# Edits to a Nanobody Against Cas2

The target is the CRISPR-associated endoribonuclease Cas2 from Verrucomicrobiae, shown here as a sequence that may be one domain of the protein: MLRLIAYDIAAPRRLARFAAVCQDFGVRVQKSLFECWLEQDAFDRLWDRLLAEMDGEEDSLIAYTLDQSAATKRRQAGTKAHLTDPVHLYVV

The starting binder is a nanobody, and residues in both chains are numbered sequentially from the first one shown: EVQLVESGGGLVQAGGSLRLSCAASGFTISDFVTTWYRQAPGKEREWVAAIGRTGYIRYADSVKGRFTISRDNSKNTVYLQMNSLKPEDTAVYYCNVKGWSEDYGLLYYWGQGTQVTVSS

The two are predicted to dock like this:
């Protein structure tokens, strides 16, 4: 399953921590958006770590789960755009 | 009704120990992430330790090696064992729960706090 992890973190230290946590599980594709190819148990571990770090009053955290059919329908544009593939290569 | 009640605070000498409890009712505490925070007078709230649904545990650098977070699911309670206490650990300690479960839904909730005072 592809997990899209998007966040808006108010404090610089927590923001850096969010990015560090997400980098253990996936690839940054935008400033505060990660693509993480994870089964449910690994996603649960990621989610636990992110919730442990966040401030529920100041921060926002969202995850979308795409099955493989939905993931093949992603589109990108721009010189910095990256999309990930669980099997063969990272984004062109 | 959701309740989250901290207890176990008090006055203790430097080098001493306390065990804080965060007892939940109205929801299953192990379905959520529980975080201990502390706030000293005139200071911002400080993140201390967290225990997650999957068993993930993390500590702030200032307490690592001295504090231990744990959970007893049969008592619906999260604990913070505080050893080698220092005067700078003096604060009101709060537990917070956040997350989502099928049985309860979305939760974000704070306890009322328990005072910890460490004297020299």
């Amino acid at each position: 399953m592809l997990r899209l992890i998007a966040y808006d973190i108010a404090a610089p230290r927590r923001l850096a921590r969010f990015a560090a946590v997400c980098q253990d599980f996936g690839v940054r594709v935008q400033k505060s958006l990660f693509e993480c190819w994870l089964e449910q148990d690994a996603f649960d571990r990621l989610w636990d770590r992110l919730l442990a770090e966040m401030d529920g009053e100041e921060d926002s955290l969202i995850a979308y789960t795409l099955d493989q059919s939905a993931a093949t329908k992603r589109r990108q544009a721009g010189t910095k755009a990256h999309l990930t593939d669980p099997v063969h290569l990272y984004v062109v | 009704e959701v309740q989250l009640v901290e207890s176990g605070g008090g006055l203790v000498q430097a080098g001493g120990s306390l065990r804080l409890s965060c007892a939940a009712s109205g929801f299953t505490i192990s379905d959520f992430v529980t975080t201990w925070y502390r706030q000293a007078p005139g200071k911002e709230r400080e993140w201390v330790a967290a225990i997650g649904r999957t068993g993930y545990i993390r500590y702030a650098d200032s307490v690592k090696g001295r504090f231990t977070i744990s959970r007893d699911n049969s008592k619906n309670t999260v604990y913070l064992q505080m050893n080698s206490l220092k005067p700078e650990d003096t604060a009101v300690y709060y537990c917070n729960v956040k997350g989502w479960s099928e049985d309860y839904g979305l939760l974000y909730y704070w306890g009322q706090g328990t005072q910890v005072t460490v004297s020299s």

Every structure and every binding outcome below was computed from predicted models; none was measured.

Trial 1. The edit was Trp100Tyr, in the binder's CDR3 loop. In the starting design, the first incumbent, Trp100 had no steady contact with the target. Our model suggests that Trp100Tyr does not noticeably affect recognition of the target, so the incumbent stayed. Tyr100 had no steady contact either. Exchanging one aromatic residue for another where neither touches the target would probably change little.

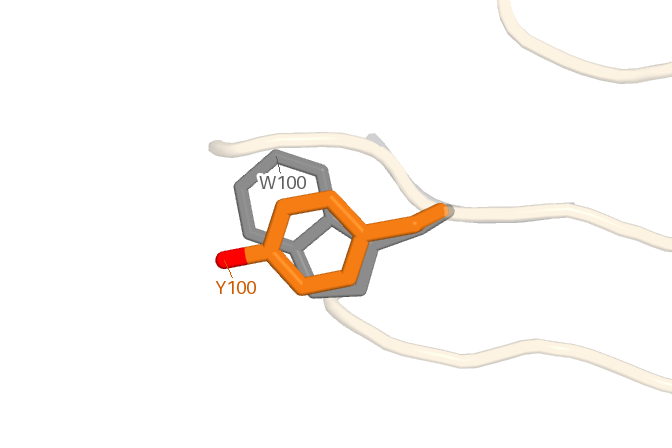
Close-up of Trp100Tyr, with the old side chain in gray and the new one in orange; target residues would be blue, but none is close enough to be drawn. Only one of the repeated predictions is pictured each time, with dashes for its possible hydrogen bonds; the text goes by what most predictions agree on, which may be fewer bonds.

Trial 2. The edit was Thr54Asp, in CDR2. Thr54 packed against the target's Asp44, Arg45 and Asp48, and hydrogen-bonded to Asp48 through both its backbone and its side chain. Thr54Asp in the binder is expected to lower affinity for the target, and the incumbent stayed. The new side chain could not be placed with confidence. A likely reason is repulsion: the edit put a negative charge beside two target aspartates.

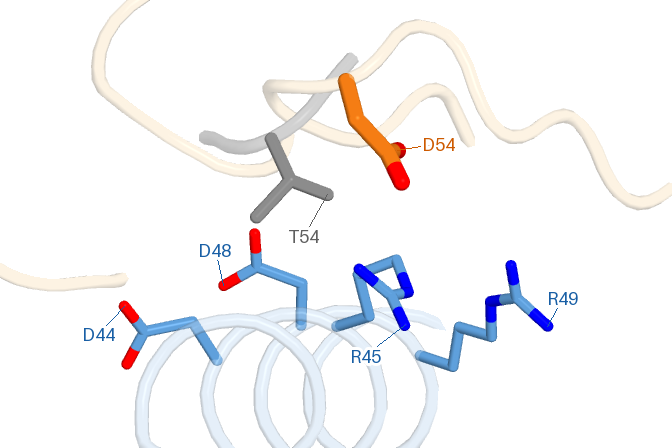
Close-up of Thr54Asp, with the target's Asp44, Arg45, Asp48 and Arg49.

Trial 3. The edit was Tyr56Phe, in CDR2, which removes only a hydroxyl group. Tyr56 hydrogen-bonded to the target's Arg17 and lay against Arg49 and Ala52. Next to the incumbent, the Tyr56Phe variant was predicted to bind the target about equally well, so it was not carried forward. Phe56 kept its contact with Arg49 but lost those with Arg17 and Ala52. The hydrogen bond therefore seems to have added little, and the aromatic ring may be the part that counts.

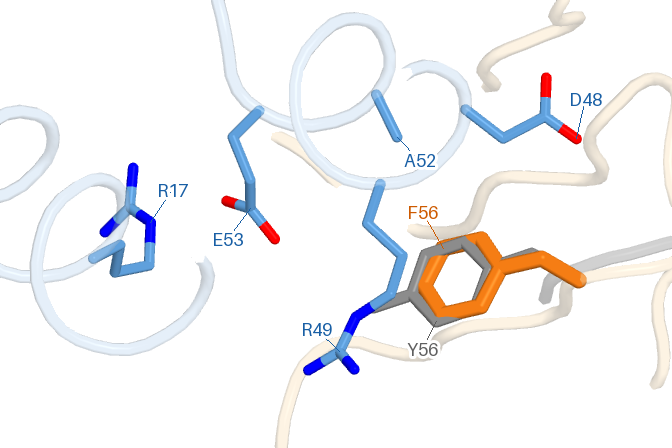
Close-up of Tyr56Phe, with the target's Arg17, Asp48, Arg49, Ala52 and Glu53.

Trial 4. The edit was Thr35Leu, in CDR1. Thr35 made only marginal contact with the target's Ala52. Our model suggests that Thr35Leu severely hinders recognition of the target, and the incumbent stayed. No reliable position was found for Leu35. Leucine is bulkier than threonine, so crowding at this spot is a plausible cause.

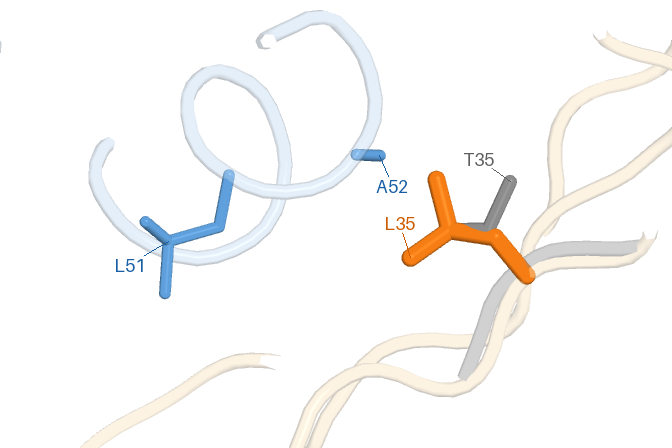
Close-up of Thr35Leu, laid onto the earlier design's pose, with the target's Leu51 and Ala52.

Trial 5. The edit was Gly99Thr, in CDR3. Gly99 only grazed the target's Leu51. Gly99Thr in the binder is expected to raise affinity for the target, and this variant became the incumbent. Thr99 itself touched Leu51 no more firmly than glycine had. Elsewhere, the binder's Arg53 moved its salt bridge from the target's Asp44 to Asp48, Trp100 came to rest on the target's Trp47, and Tyr56 lost its hydrogen bond to Arg17. The benefit may thus be indirect; the contacts do not settle it.

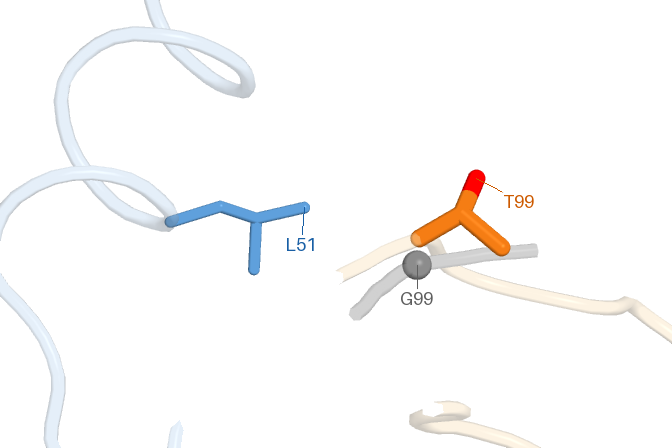
Close-up of Gly99Thr, with the target's Leu51.

Trial 6. The edit was Lys98Ser, in CDR3. The side chain of Lys98 hydrogen-bonded to the backbone of the target's Leu51 and packed against Met54. Next to the incumbent, the Lys98Ser variant was predicted to bind the target worse, and it was dropped. The binder settled in a different pose, with Ser98 only brushing the target's Val27. Serine is much shorter than lysine, so it probably could not replace those contacts.

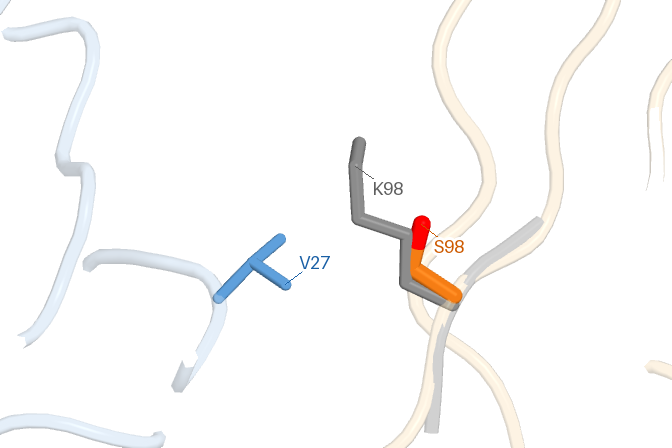
Close-up of Lys98Ser, with the old binder laid onto the new pose and the target's Val27 drawn.

Trial 7. The edit was Val33Thr, in CDR1. Val33 nestled against the target's Asp48, Leu51 and Ala52. Our model suggests that Val33Thr severely hinders recognition of the target, so the incumbent stayed. Thr33 had no dependable placement. The two side chains are similar in size, which points to polarity: a hydroxyl group probably suits the neighborhood of Leu51 and Ala52 less well than a purely nonpolar side chain.

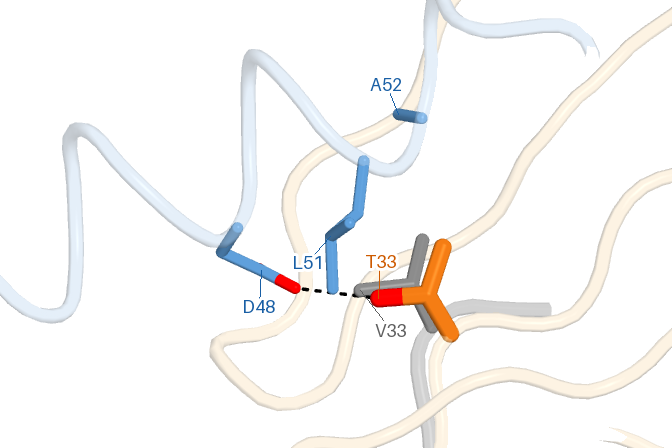
Close-up of Val33Thr, with the target's Asp48, Leu51 and Ala52.

Trial 8. Two edits came together: Thr54Asp in CDR2, now on a changed background, and Tyr108His in CDR3. Thr54 still contacted Asp44, Arg45 and Asp48 of the target, while Tyr108 lay against Gly56 and Glu57. Thr54Asp with Tyr108His in the binder is expected to raise affinity for the target, and the pair was carried forward. Asp54 formed a salt bridge with the target's Arg49, and His108 kept its contact with Gly56. That opposite-charge pairing may help explain why Asp54 was tolerated here, but the trial cannot divide the credit between the edits.

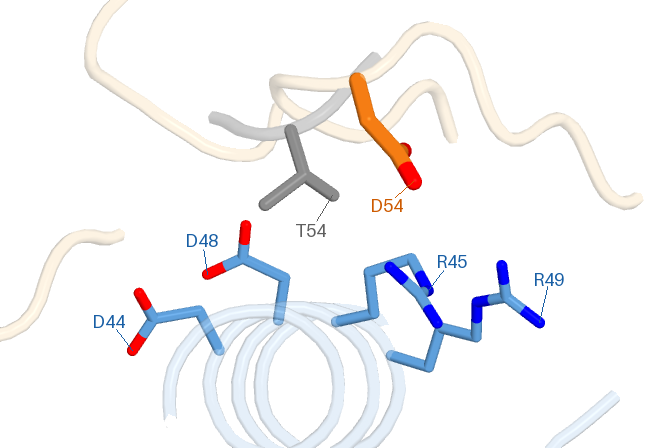
Close-up of Thr54Asp, with the target's Asp44, Arg45, Asp48 and Arg49.

Trial 9. Three edits came together: Val33Thr, Arg53Trp and Tyr56Lys. Val33 touched the target's Asp48 and Ala52, Arg53 held a salt bridge with Asp48, and Tyr56 packed against Arg49. Next to the incumbent, this triple variant was predicted to bind the target far worse, and it was rejected. None of the new side chains could be placed confidently. Val33Thr had already done similar harm alone, so it may be enough to account for the result; the other two edits cannot be judged here.

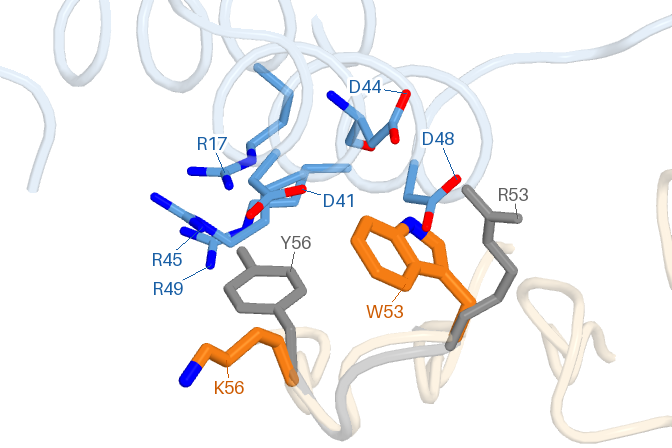
Close-up of Arg53Trp and Tyr56Lys, laid onto the earlier design's pose, with the target's Arg17, Asp41, Asp44, Arg45, Asp48 and Arg49.

Trial 10. The edit was Leu106Phe, in CDR3. Leu106 made slight contact with the target's Leu51 and Gly56. Our model suggests that Leu106Phe enhances recognition of the target, and it became part of the incumbent. Phe106 packed against Leu51, Met54 and Gly56. Its larger, aromatic side chain probably covers more of this nonpolar patch.

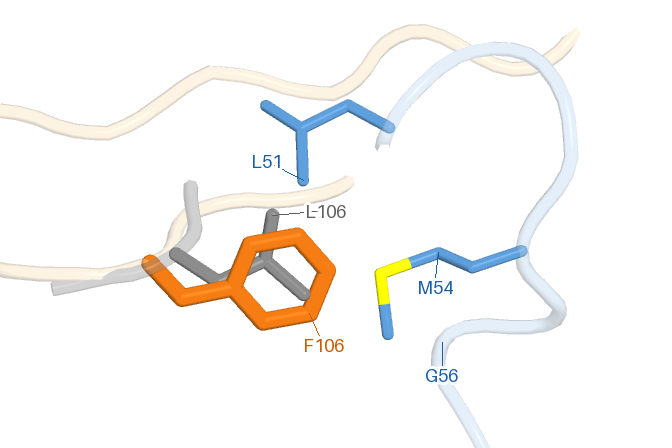
Close-up of Leu106Phe, with the target's Leu51, Met54 and Gly56.

Trial 11. The edit was Tyr104Asp, in CDR3. Tyr104 had no steady contact with the target. Tyr104Asp in the binder is expected to leave affinity for the target about the same, so the incumbent stayed. Asp104 made no steady contact either, although the binder's Trp110 gained one with the target's Glu57. The position seems to lie outside the working interface.

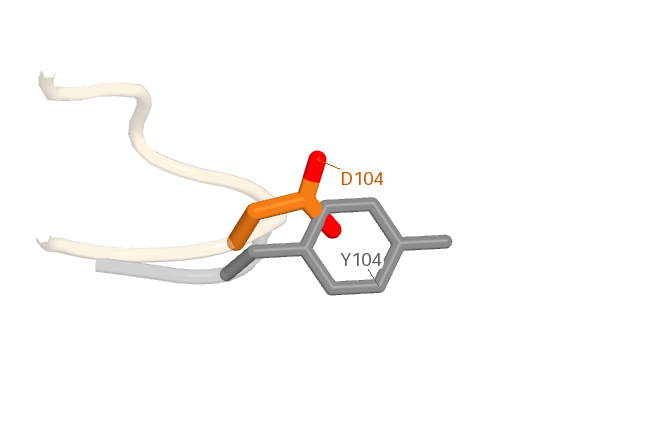
Close-up of Tyr104Asp, with no target residue close enough to be drawn.

Trial 12. Two CDR3 edits came together: Lys98Leu and His108Arg. Lys98 hydrogen-bonded to the backbone of the target's Leu51 and Met54 and packed against both; His108 lay against Gly56 and Glu57. Next to the incumbent, the double variant was predicted to bind the target far worse, and it was dropped. Leu98 kept the packing but not the hydrogen bonds. Arg108 gained a salt bridge with Glu57, while Phe106 lost its contacts with Leu51 and Gly56. Leucine's inability to hydrogen-bond through its side chain may have contributed, but the two edits cannot be separated.

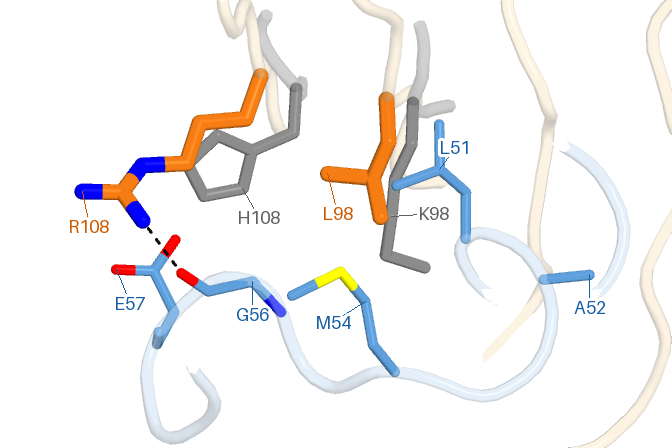
Close-up of Lys98Leu and His108Arg, with the target's Leu51, Ala52, Met54, Gly56 and Glu57.

Trial 13. The edit was Tyr56Gln, in CDR2. Tyr56 packed against the target's Arg49. Our model suggests that Tyr56Gln severely hinders recognition of the target, and the incumbent stayed. Gln56 still touched Arg49 and even gained a hydrogen bond to the backbone of Arg45. Since phenylalanine had been tolerated at this position, loss of the aromatic ring is the likelier problem.

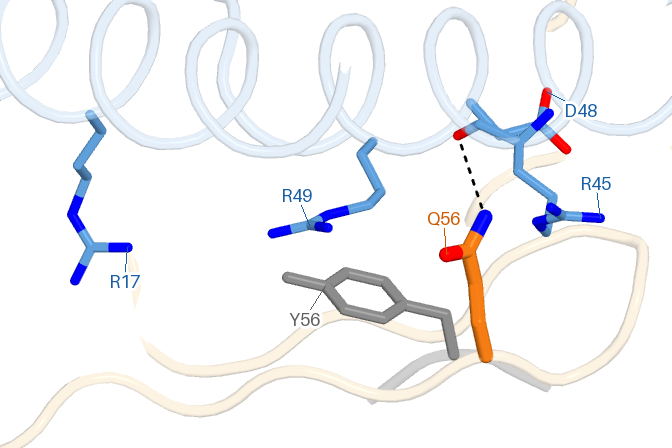
Close-up of Tyr56Gln, with the target's Arg17, Arg45, Asp48 and Arg49.

Trial 14. Three edits came together: Thr35Leu, Arg53His and Trp100Val. Thr35 lightly touched the target's Ala52, Arg53 held its salt bridge with Asp48, and Trp100 rested on Trp47. The triple edit in the binder is expected to lower affinity for the target greatly, and it was rejected. The new side chains had no trustworthy positions. Thr35Leu had been similarly damaging alone, so the other two edits remain unjudged.

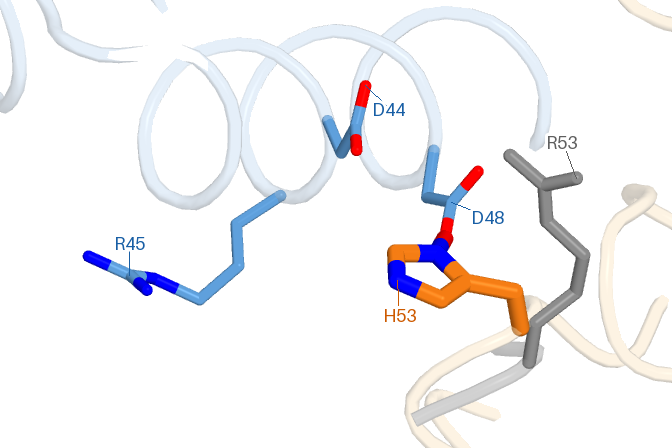
Close-up of Arg53His, with the target's Asp44, Arg45 and Asp48.

Trial 15. The edit was Tyr56Arg, in CDR2. Tyr56 again packed against the target's Arg49. Next to the incumbent, the Tyr56Arg variant was predicted to bind the target far worse, and it was dropped. Arg56 lay against the target's Arg45, and the binder's Arg58 came close to Arg49. Besides losing the aromatic ring, the edit probably brought repulsion between positive charges.

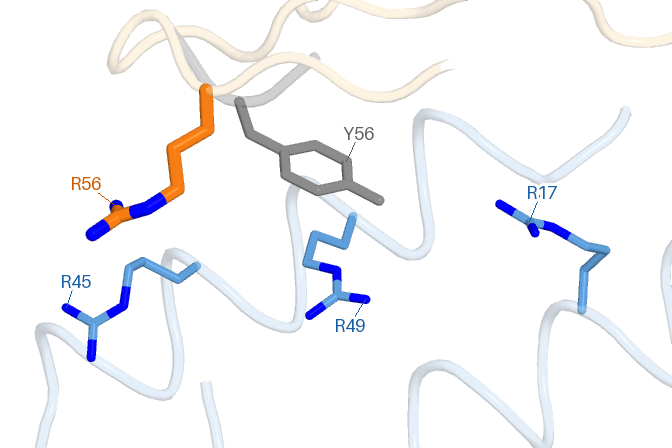
Close-up of Tyr56Arg, with the target's Arg17, Arg45 and Arg49.

Trial 16. Three edits came together: Arg53Leu, Arg58Ile and Phe106Val. Arg53 and Arg58 held salt bridges with the target's Asp48 and Glu53 respectively, and Phe106 packed against Leu51, Met54 and Gly56. Our model suggests that this combination severely hinders recognition of the target, so the incumbent stayed. None of the replacements could be positioned with confidence. Neither leucine nor isoleucine can form a salt bridge, a probable part of the loss, though no single edit can be blamed.

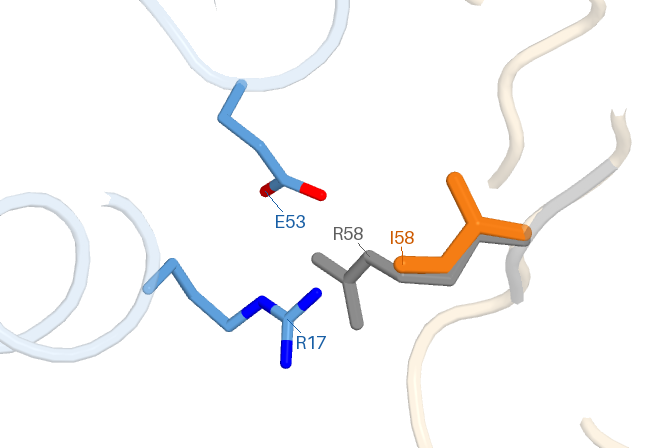
Close-up of Arg58Ile, laid onto the earlier design's pose, with the target's Arg17 and Glu53.

Trial 17. Three edits came together: Thr35Val in CDR1, and Glu102Tyr and His108Asn in CDR3. Thr35 barely met the target's Ala52, Glu102 had no steady contact, and His108 lay against Gly56 and Glu57. The triple edit in the binder is expected to raise affinity for the target, and it was carried forward. Val35 packed against Ala52, Asn108 hydrogen-bonded to Glu57, and Tyr102 still made no steady contact. Val35 is nonpolar and smaller than the leucine that failed there, which may suit Ala52, but the gain belongs to the set.

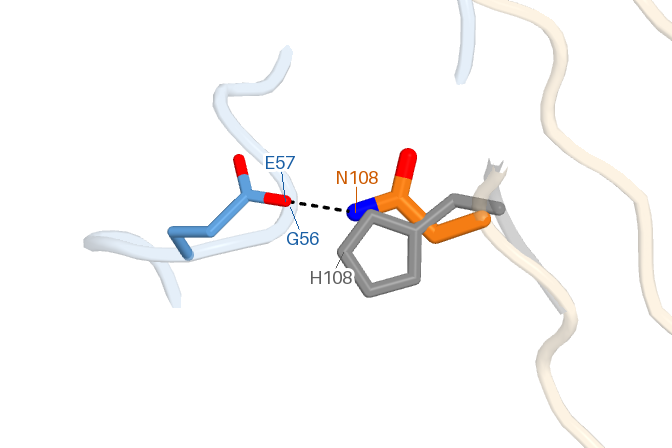
Close-up of His108Asn, with the target's Gly56 and Glu57.

The variant from Trial 17 was the overall best, and it was predicted to bind far better than the starting design: EVQLVESGGGLVQAGGSLRLSCAASGFTISDFVTVWYRQAPGKEREWVAAIGRDGYIRYADSVKGRFTISRDNSKNTVYLQMNSLKPEDTAVYYCNVKTWSYDYGFLNYWGQGTQVTVSS

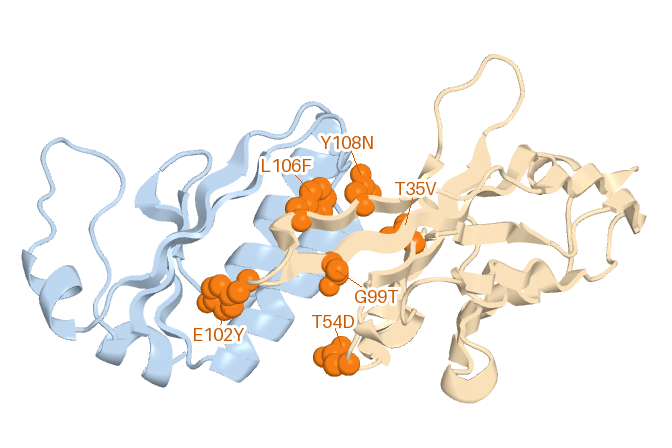
The whole final complex, with the target in pale blue, the binder in pale orange, and the side chains that differ from the start as orange spheres.

Taken together, the predictions favor a binder that sets nonpolar side chains against the target's Leu51, Ala52 and Met54, and polar or charged ones around them. Position 33 wants valine, not threonine. Position 35 wants something compact: valine appeared in a successful set, whereas leucine failed alone. Position 56 wants an aromatic ring, and glutamine or arginine there is best avoided. Position 98 favors lysine, which can both pack and hydrogen-bond to the target's backbone. Position 106 favors phenylalanine over leucine.

Other lessons are less certain. Arg53 and Arg58 are worth keeping for their salt bridges with Asp48 and Glu53, although they were replaced only within failed combinations. Asparagine at 108 can hydrogen-bond to Glu57, but it was never tested alone. Aspartate at 54 depends on context: it was unfavorable alone in the starting design, yet part of a later gain. Threonine at 99 helped for reasons the contacts leave unclear. Positions without steady target contact, such as 104, offer little to gain from similar edits.